The target is a type II toxin-antitoxin system RelE/ParE family toxin.

Target sequence: MRIVFSRPAKRDLDDLRVHLGSISPRGLANVAAALERRILNLGDEPMSGRATPHPLVREVVEPRYGFVIPYTIRDEALYILRIYSTRRQPLDYDEIELP

Starting nanobody, numbered sequentially along the chain: QVQLVETGGGLVQAGGSLRLSCAASGNILSKNPMGWFRQAPGKQRELVAAIFDPTRIEYADSVKGRFTISRDNTKGSVYLQMNSLKPEDTAVYYCAALLIDEDGNVKFYWGRGTQVTVSS

Folding the sequences together gives this model.
């Protein structure tokens, strides 16, 4: 399935790259690879994620580095909505669409 | 802007049926994800059913086999057929939709809700 990153998800990735890349370039490479693998596997089984409090948002966990990846499916594409660290404040699914 | 209006709620005896409708105003396309969630007093919001695209439908385990979601492809409207209703189905039922704006941002909308009350 085609994979699309929302604008907030692209921002999440960019923030991760800037922050972690200055501290540990090798750590960034490892995190990026883990995230990519999880998202590609999800693209092969788009309904494999779990439900969230939002009826149109599902999520998967990248467990090695502690990320939650909320997503949806539209027009035969997997839309990645955020790439969120589990150590941050819990995601408010009502506010994903409202900055 | 998109507005969603739910209709078809009401009072029904256990074992009965209701059909909810969600009328949309604005630019909702048949390929957009749409669905239903519900909230009973003192409880958290719960997914009921969602259509992500024509072939990808999800139901909450508590309603599988009793509820059927469908879509009017010409209007992008959705319906929820609720059969074999139980008192635990009592809740306000909300329609939800996901749209992608011209900048690629994902926007979520929901309606004001319609009350469903199932008496024993």
């Amino acid at each position: 399935m085609r994979i699309v990153f929302s604008r907030p998800a692209k921002r999440d990735l960019d923030d991760l790259r800037v922050h972690l890349g200055s501290i540990s370039p090798r750590g960034l490479a490892n995190v990026a690879a883990a995230l990519e693998r999880r998202i590609l596997n999800l693209g092969d089984e788009p309904m494999s994620g779990r439900a969230t409090p939002h009826p149109l948002v599902r999520e998967v966990v990248e467990p090695r580095y502690g990320f939650v990846i909320p997503y949806t499916i539209r027009d035969e594409a997997l839309y990645i909505l955020r790439i969120y660290s589990t150590r941050r404040q819990p995601l408010d699914y009502d506010e994903i669409e409202l900055p | 802007q998109v507005q969603l209006v739910e209709t078809g709620g009401g009072l029904v005896q256990a074992g009965g049926s209701l059909r909810l409708s969600c009328a949309a105003s604005g630019n909702i396309l048949s390929k957009n994800p749409m669905g239903w969630f519900r909230q009973a007093p003192g409880k958290q919001r719960e997914l009921v059913a969602a259509i992500f695209d024509p072939t990808r439908i999800e139901y909450a385990d508590s309603v599988k086999g009793r509820f059927t979601i469908s879509r009017d492809n010409t209007k992008g409207s959705v319906y929820l057929q609720m059969n074999s209703l139980k008192p635990e189905d009592t809740a306000v039922y909300y329609c939800a939709a996901l749209l992608i704006d011209e900048d690629g941002n994902v926007k979520f909308y929901w309606g004001r809700g319609t009350q469903v009350t199932v008496s024993s």

All structures and binding outcomes here are computed, and none has been measured.

## Trial 1: P33F

What happens when P33F puts an aromatic ring into the binder's CDR1?

The variant is a far poorer predicted binder than the starting design, which remains the parent. P33 rests against the target's L56 and R74, whereas with phenylalanine the complex cannot be placed reliably. The larger side chain may not fit, or the loop may depend on proline's rigidity.

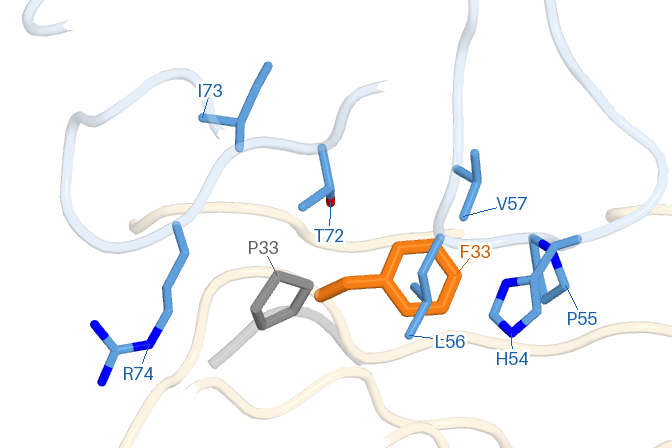
P33F overlaid on the parent's pose near target L56 and R74, with the old side chain gray, the new one orange and target residues blue. Each close-up shows one of several predicted models, with close polar atoms joined by dashes; the text follows the consensus of the predictions, so the two can differ.

## Trial 2: F52R

How does F52R, a positive charge in CDR2, affect the design?

It underperforms in silico and is dropped. F52 lies against the target's M47, L56, R58 and I73, a largely nonpolar patch. The arginine variant has no dependable binding geometry, but a charge would plausibly be ill suited to these greasy side chains and repelled by target R58.

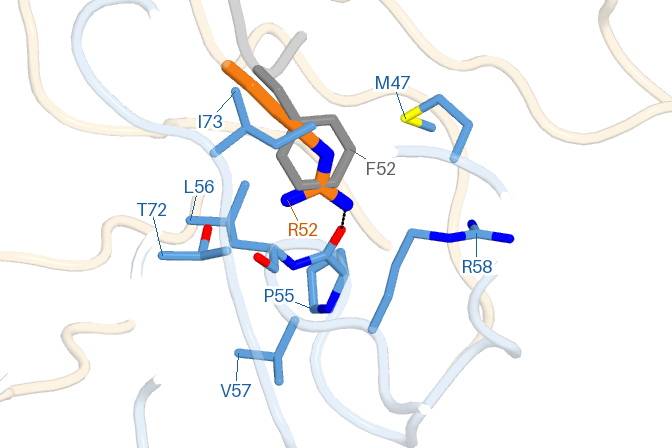
F52R with target M47, L56, R58 and I73.

## Trial 3: F52Y

What about F52Y, which adds a hydroxyl to the ring?

The modelled interaction gets stronger, and this design becomes the parent. Tyrosine keeps all four of phenylalanine's target partners, so the differences lie elsewhere. Binder N32 gains a hydrogen bond to target R74, binder R56 reaches target M1 and P46, and binder D53 no longer sits close to the like charge of target E76. Two salt bridges are lost, from binder K31 to target D75 and binder R45 to target D94. The ring seems to preserve the packing while the interface settles a little differently.

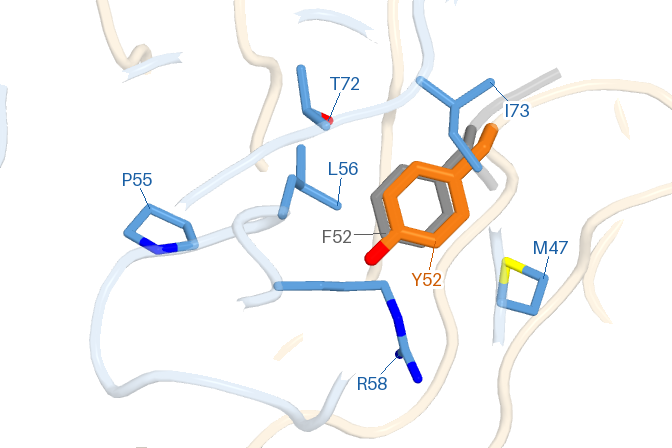
F52Y with target M47, L56, R58 and I73.

## Trial 4: A50H

What does A50H do at the base of CDR2?

This replacement is computed to be unfavorable, so the parent stands. Alanine only grazes target L56, and histidine packs against it. The salt bridge from binder K31 to target D75 returns, but binder L98 loses touch with target T72. A bulkier, more polar ring beside a leucine may disturb more packing than it adds.

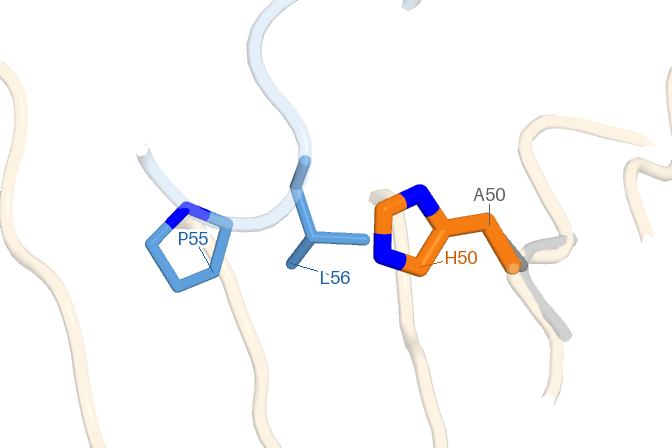
A50H with target P55 and L56.

## Trial 5: G104D

How does the design respond to G104D, an acidic side chain in CDR3?

It is a better predicted binder, and D104 is carried forward. Glycine hardly meets the target's S6, R7 and P8. Aspartate lies against S6 and R7, forms a salt bridge with R7, and makes hydrogen bonds to the R7 backbone and to target Y79. A short carboxylate appears well matched to this cluster of hydrogen bond donors and positive charge.

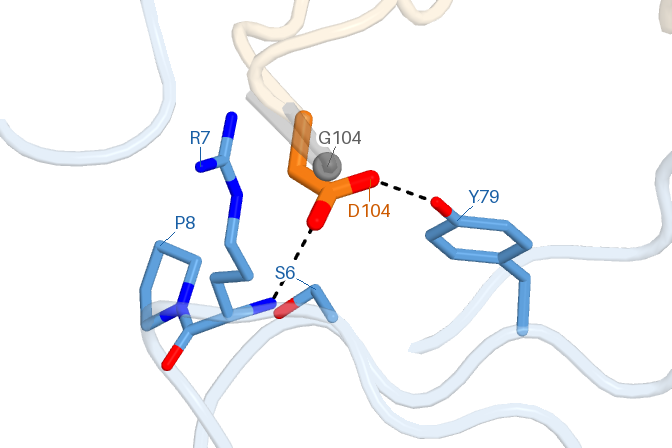
G104D with target S6, R7, P8 and Y79.

## Trial 6: R56N

What follows from R56N, which puts a shorter, neutral residue in CDR2?

The variant outperforms the parent in silico and takes its place. Arginine contacts the target's M1, P46, M47 and I73, and asparagine keeps all but M1. Binder E58 now leans on target M47, while binder D104 loses its packing against target R7 but retains its polar bonds. A compact, uncharged residue may be easier to accommodate on this nonpolar surface, though the contacts alone do not settle the reason.

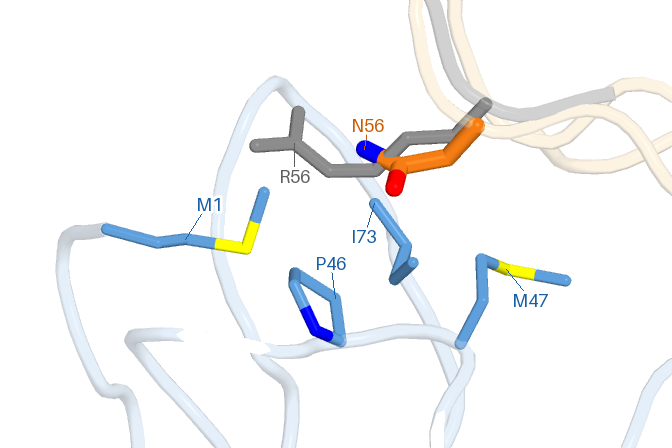
R56N with target M1, P46, M47 and I73.

## Trial 7: P33K

How does P33K, a flexible, charged side chain in CDR1, compare?

It is far inferior by the score and is discarded. The parent's proline sits against target L56, while the lysine variant finds no trustworthy docked position. Since an aromatic and a charged residue both fare badly here, proline's compact shape or its hold on the backbone is probably what matters.

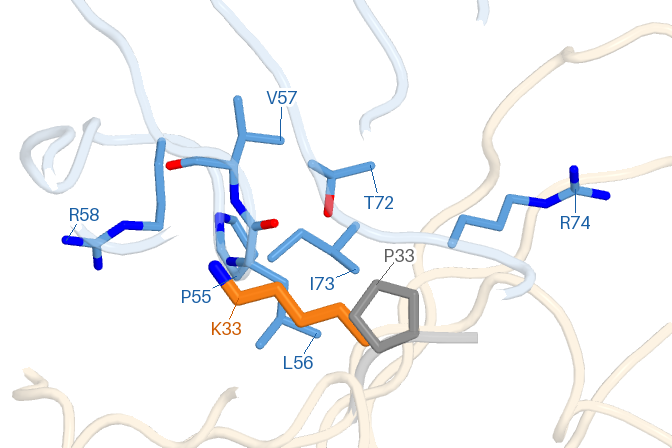
P33K overlaid on the parent's pose near target L56, T72 and R74.

## Trial 8: D104W

What is the effect of D104W, a large aromatic residue in CDR3?

The modelled interaction gets much weaker, and aspartate stays. Tryptophan spreads over the target's V4, S6, R7 and Y79, but gives up the salt bridge with R7 and the hydrogen bonds to the R7 backbone and Y79. The parent's salt bridge from binder K31 to target D75 is also absent. Broader contact apparently cannot make up for the lost polar bonds.

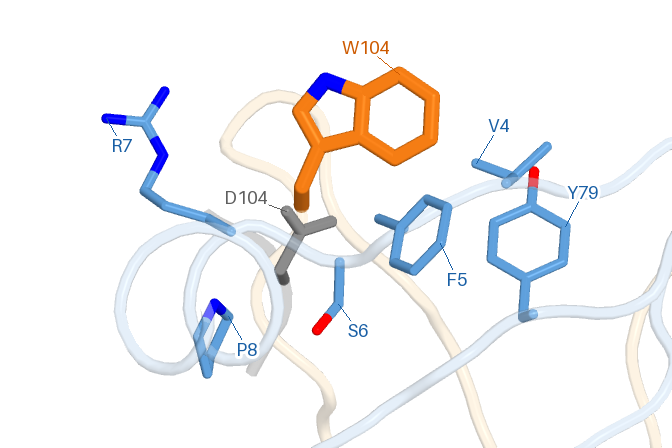
D104W with target V4, S6, R7 and Y79.

## Trial 9: F108L

What comes of F108L, which swaps a CDR3 ring for a branched chain?

The replacement is computed to be favorable and joins the parent. Phenylalanine contacts the target's H54, P55 and V57, and leucine keeps the first two. Meanwhile binder P33 and L98 both come to rest on target T72. The smaller hydrophobic residue may let its neighbors seat more closely.

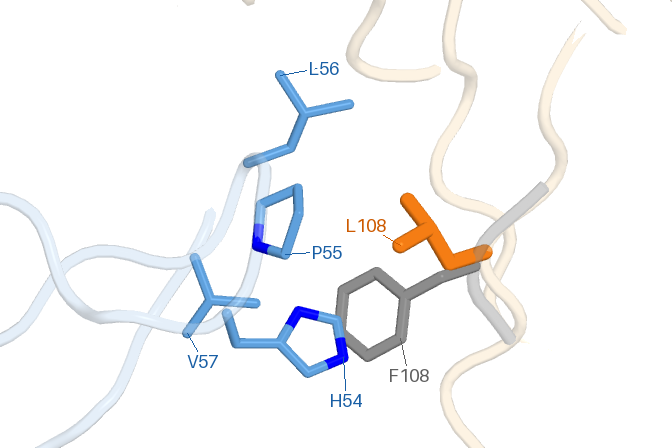
F108L with target H54, P55 and V57.

## Trial 10: D104L

How does D104L, a nonpolar residue of roughly aspartate's shape, perform?

It is a poorer predicted binder, so D104 is kept. Leucine touches the target's V4, S6 and Y79 but makes none of aspartate's polar bonds. Binder E102 also loses its backbone hydrogen bond to target R7, and binder P33 shifts from target T72 to R74. Taken with the glycine and tryptophan variants, this suggests that the carboxylate matters more than filling the space.

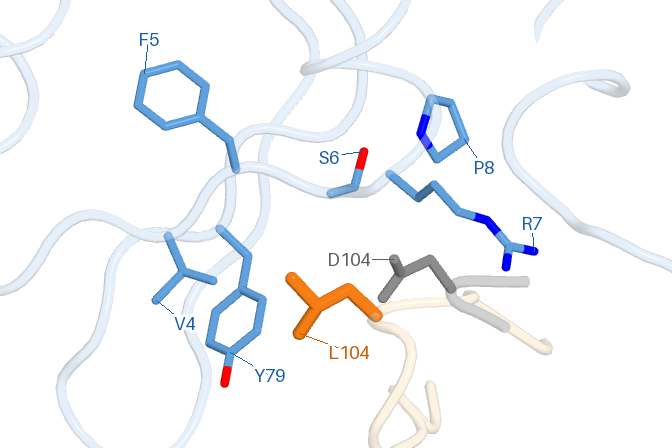
D104L with target V4, S6, R7 and Y79.

## Trial 11: D103Y

What does D103Y do at the neighboring CDR3 position?

The variant is about level with the parent by the score and is not adopted. Aspartate's salt bridge with target R7 gives way to a backbone hydrogen bond to the same residue. The new bond may compensate, or this salt bridge may add little while binder D104 already pairs with R7.

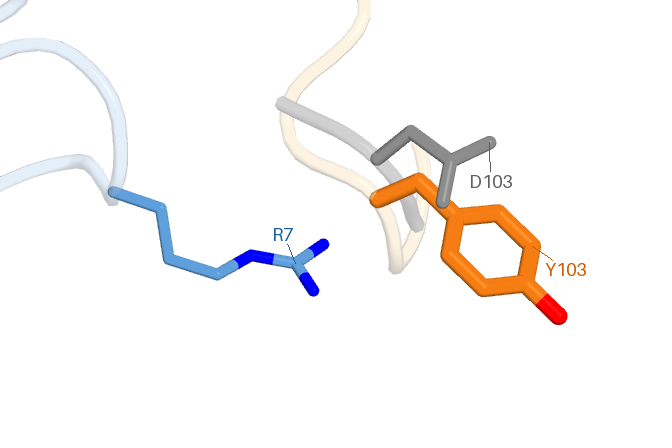
D103Y with target R7.

## Trial 12: M34I

How does M34I, an exchange of hydrophobic residues in CDR1, turn out?

The modelled interaction is essentially unchanged, and the parent keeps methionine. Both residues only brush target L56, so this position probably contributes little directly. Binder P33 trades target T72 for R74, a shift that seems to cost little here.

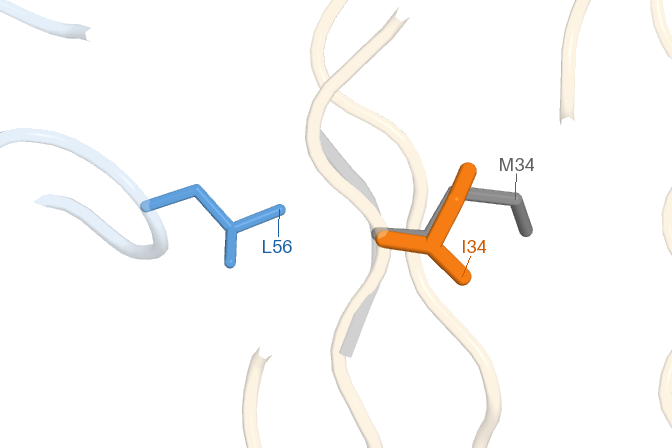
M34I with target L56.

## Trial 13: D53I

What happens with D53I, which makes a CDR2 position nonpolar?

The design underperforms in silico and is set aside. Aspartate makes only glancing contact with the target's M1 and I73, whereas isoleucine presses on I73 and E76. Binder P33 and L98 both lose target T72, with P33 meeting R74 instead. The added bulk at the edge may unseat the more central packing.

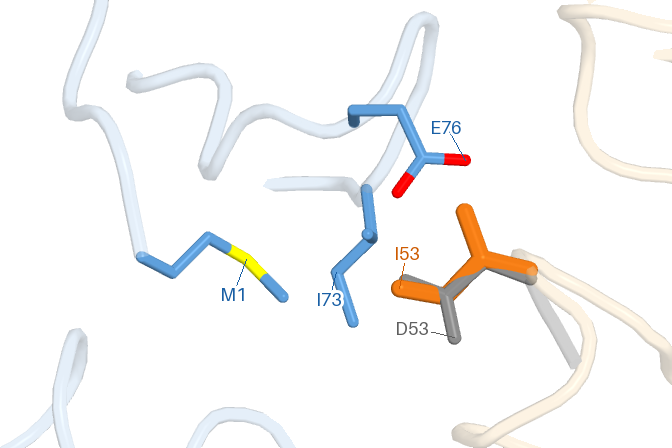
D53I with target M1, I73 and E76.

## Trial 14: E58I

What is the result of E58I, which removes a negative charge from CDR2?

It is inferior by the score, so glutamate remains. Binder E58 forms a salt bridge with target R58, while isoleucine holds no lasting contact with the target. Binder P33 also leaves target T72. The missing charge pair is the likeliest cause.

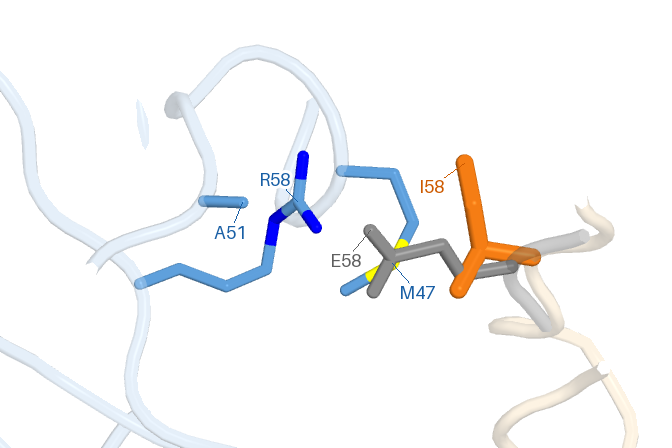
E58I with target M47, A51 and R58.

## Trial 15: E58R

And how does E58R, which reverses that charge, fare?

It is computed to be highly unfavorable and is not kept. In place of the salt bridge, the binder's new arginine sits close to the target's own R58. The series fits simple electrostatics: an opposite charge does best, a neutral residue worse and a like charge worst.

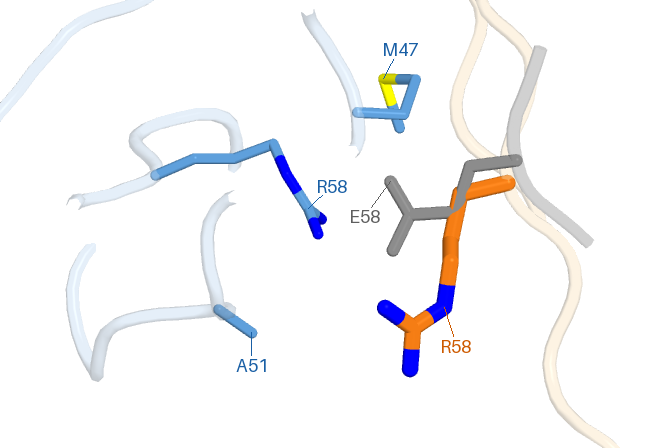
E58R with target M47, A51 and R58.

## Trial 16: D53E

What does D53E, which lengthens an acidic side chain by one carbon, bring about?

The modelled interaction gets weaker, leaving the parent as it is. Where aspartate skims the target's M1 and I73, glutamate reaches R74, D75 and E76, bringing its charge close to that of E76. Binder N105 gains target P99 and binder P33 moves from target T72 to R74, while binder N56 loses target P46. Repulsion may contribute, but isoleucine also does worse here, so the shared problem may be a side chain that pushes into the target around E76.

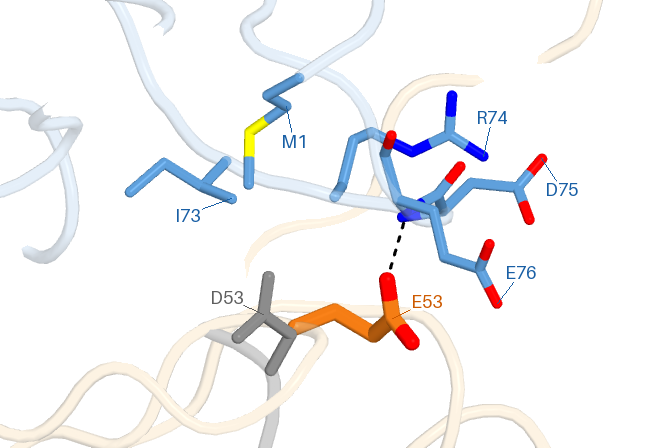
D53E with target I73, R74, D75 and E76.

## Trial 17: Y52D

How does Y52D, a small acid in place of the CDR2 ring, affect the design?

The result is a far poorer predicted binder, and tyrosine stays. Y52 covers the target's M47, L56, R58 and I73, whereas the aspartate variant yields no reliable arrangement of the two proteins. Even with target R58 nearby, a negative charge is apparently no substitute for the ring. Both aromatic residues suit this patch, and neither charged one does.

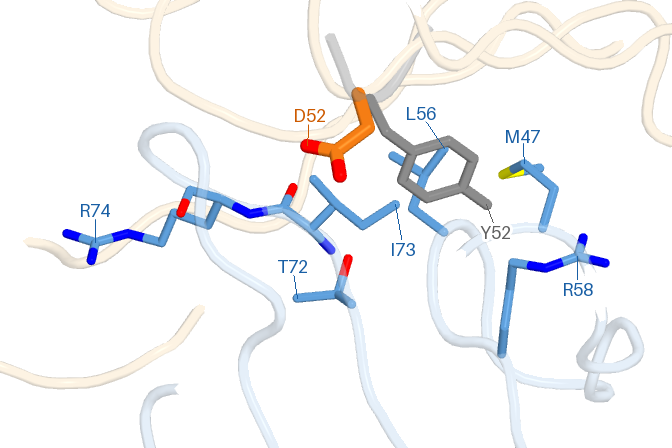
Y52D overlaid on the parent's pose near target M47, L56, R58 and I73.

## What the target wants

The best design carries F52Y+R56N+G104D+F108L. It is a far better predicted binder than the starting nanobody, and its interface is modelled with confidence.

Final sequence: QVQLVETGGGLVQAGGSLRLSCAASGNILSKNPMGWFRQAPGKQRELVAAIYDPTNIEYADSVKGRFTISRDNTKGSVYLQMNSLKPEDTAVYYCAALLIDEDDNVKLYWGRGTQVTVSS

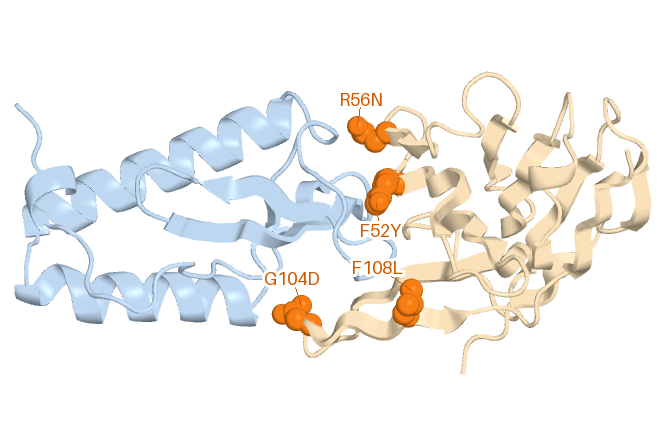
The whole final complex, with the target pale blue, the binder pale orange and the side chains that differ from the start as orange spheres.

The predictions favor a snug hydrophobic center around the target's M47, P55, L56, T72 and I73. On the binder, this means an aromatic ring at 52, preferably tyrosine, proline at 33, a small residue at 50, asparagine over arginine at 56 and leucine over phenylalanine at 108. Binder F37, L98, I100, V106 and W110 supply further packing, and K31 pairs with target D75, though none of these is varied.

Around that center, the predictions favor acids facing the target's arginines: glutamate at 58 for target R58, and aspartate at 104 for target R7 and Y79. Binder positions 34 and 103 each tolerate the one alternative tried.

They disfavor a charge at binder position 52, a bulky or long residue at 33, a nonpolar residue at 104, a nonpolar or positive one at 58, and larger side chains at 50 and 53. In these models, matching the local shape and charge counts for more than touching more of the target.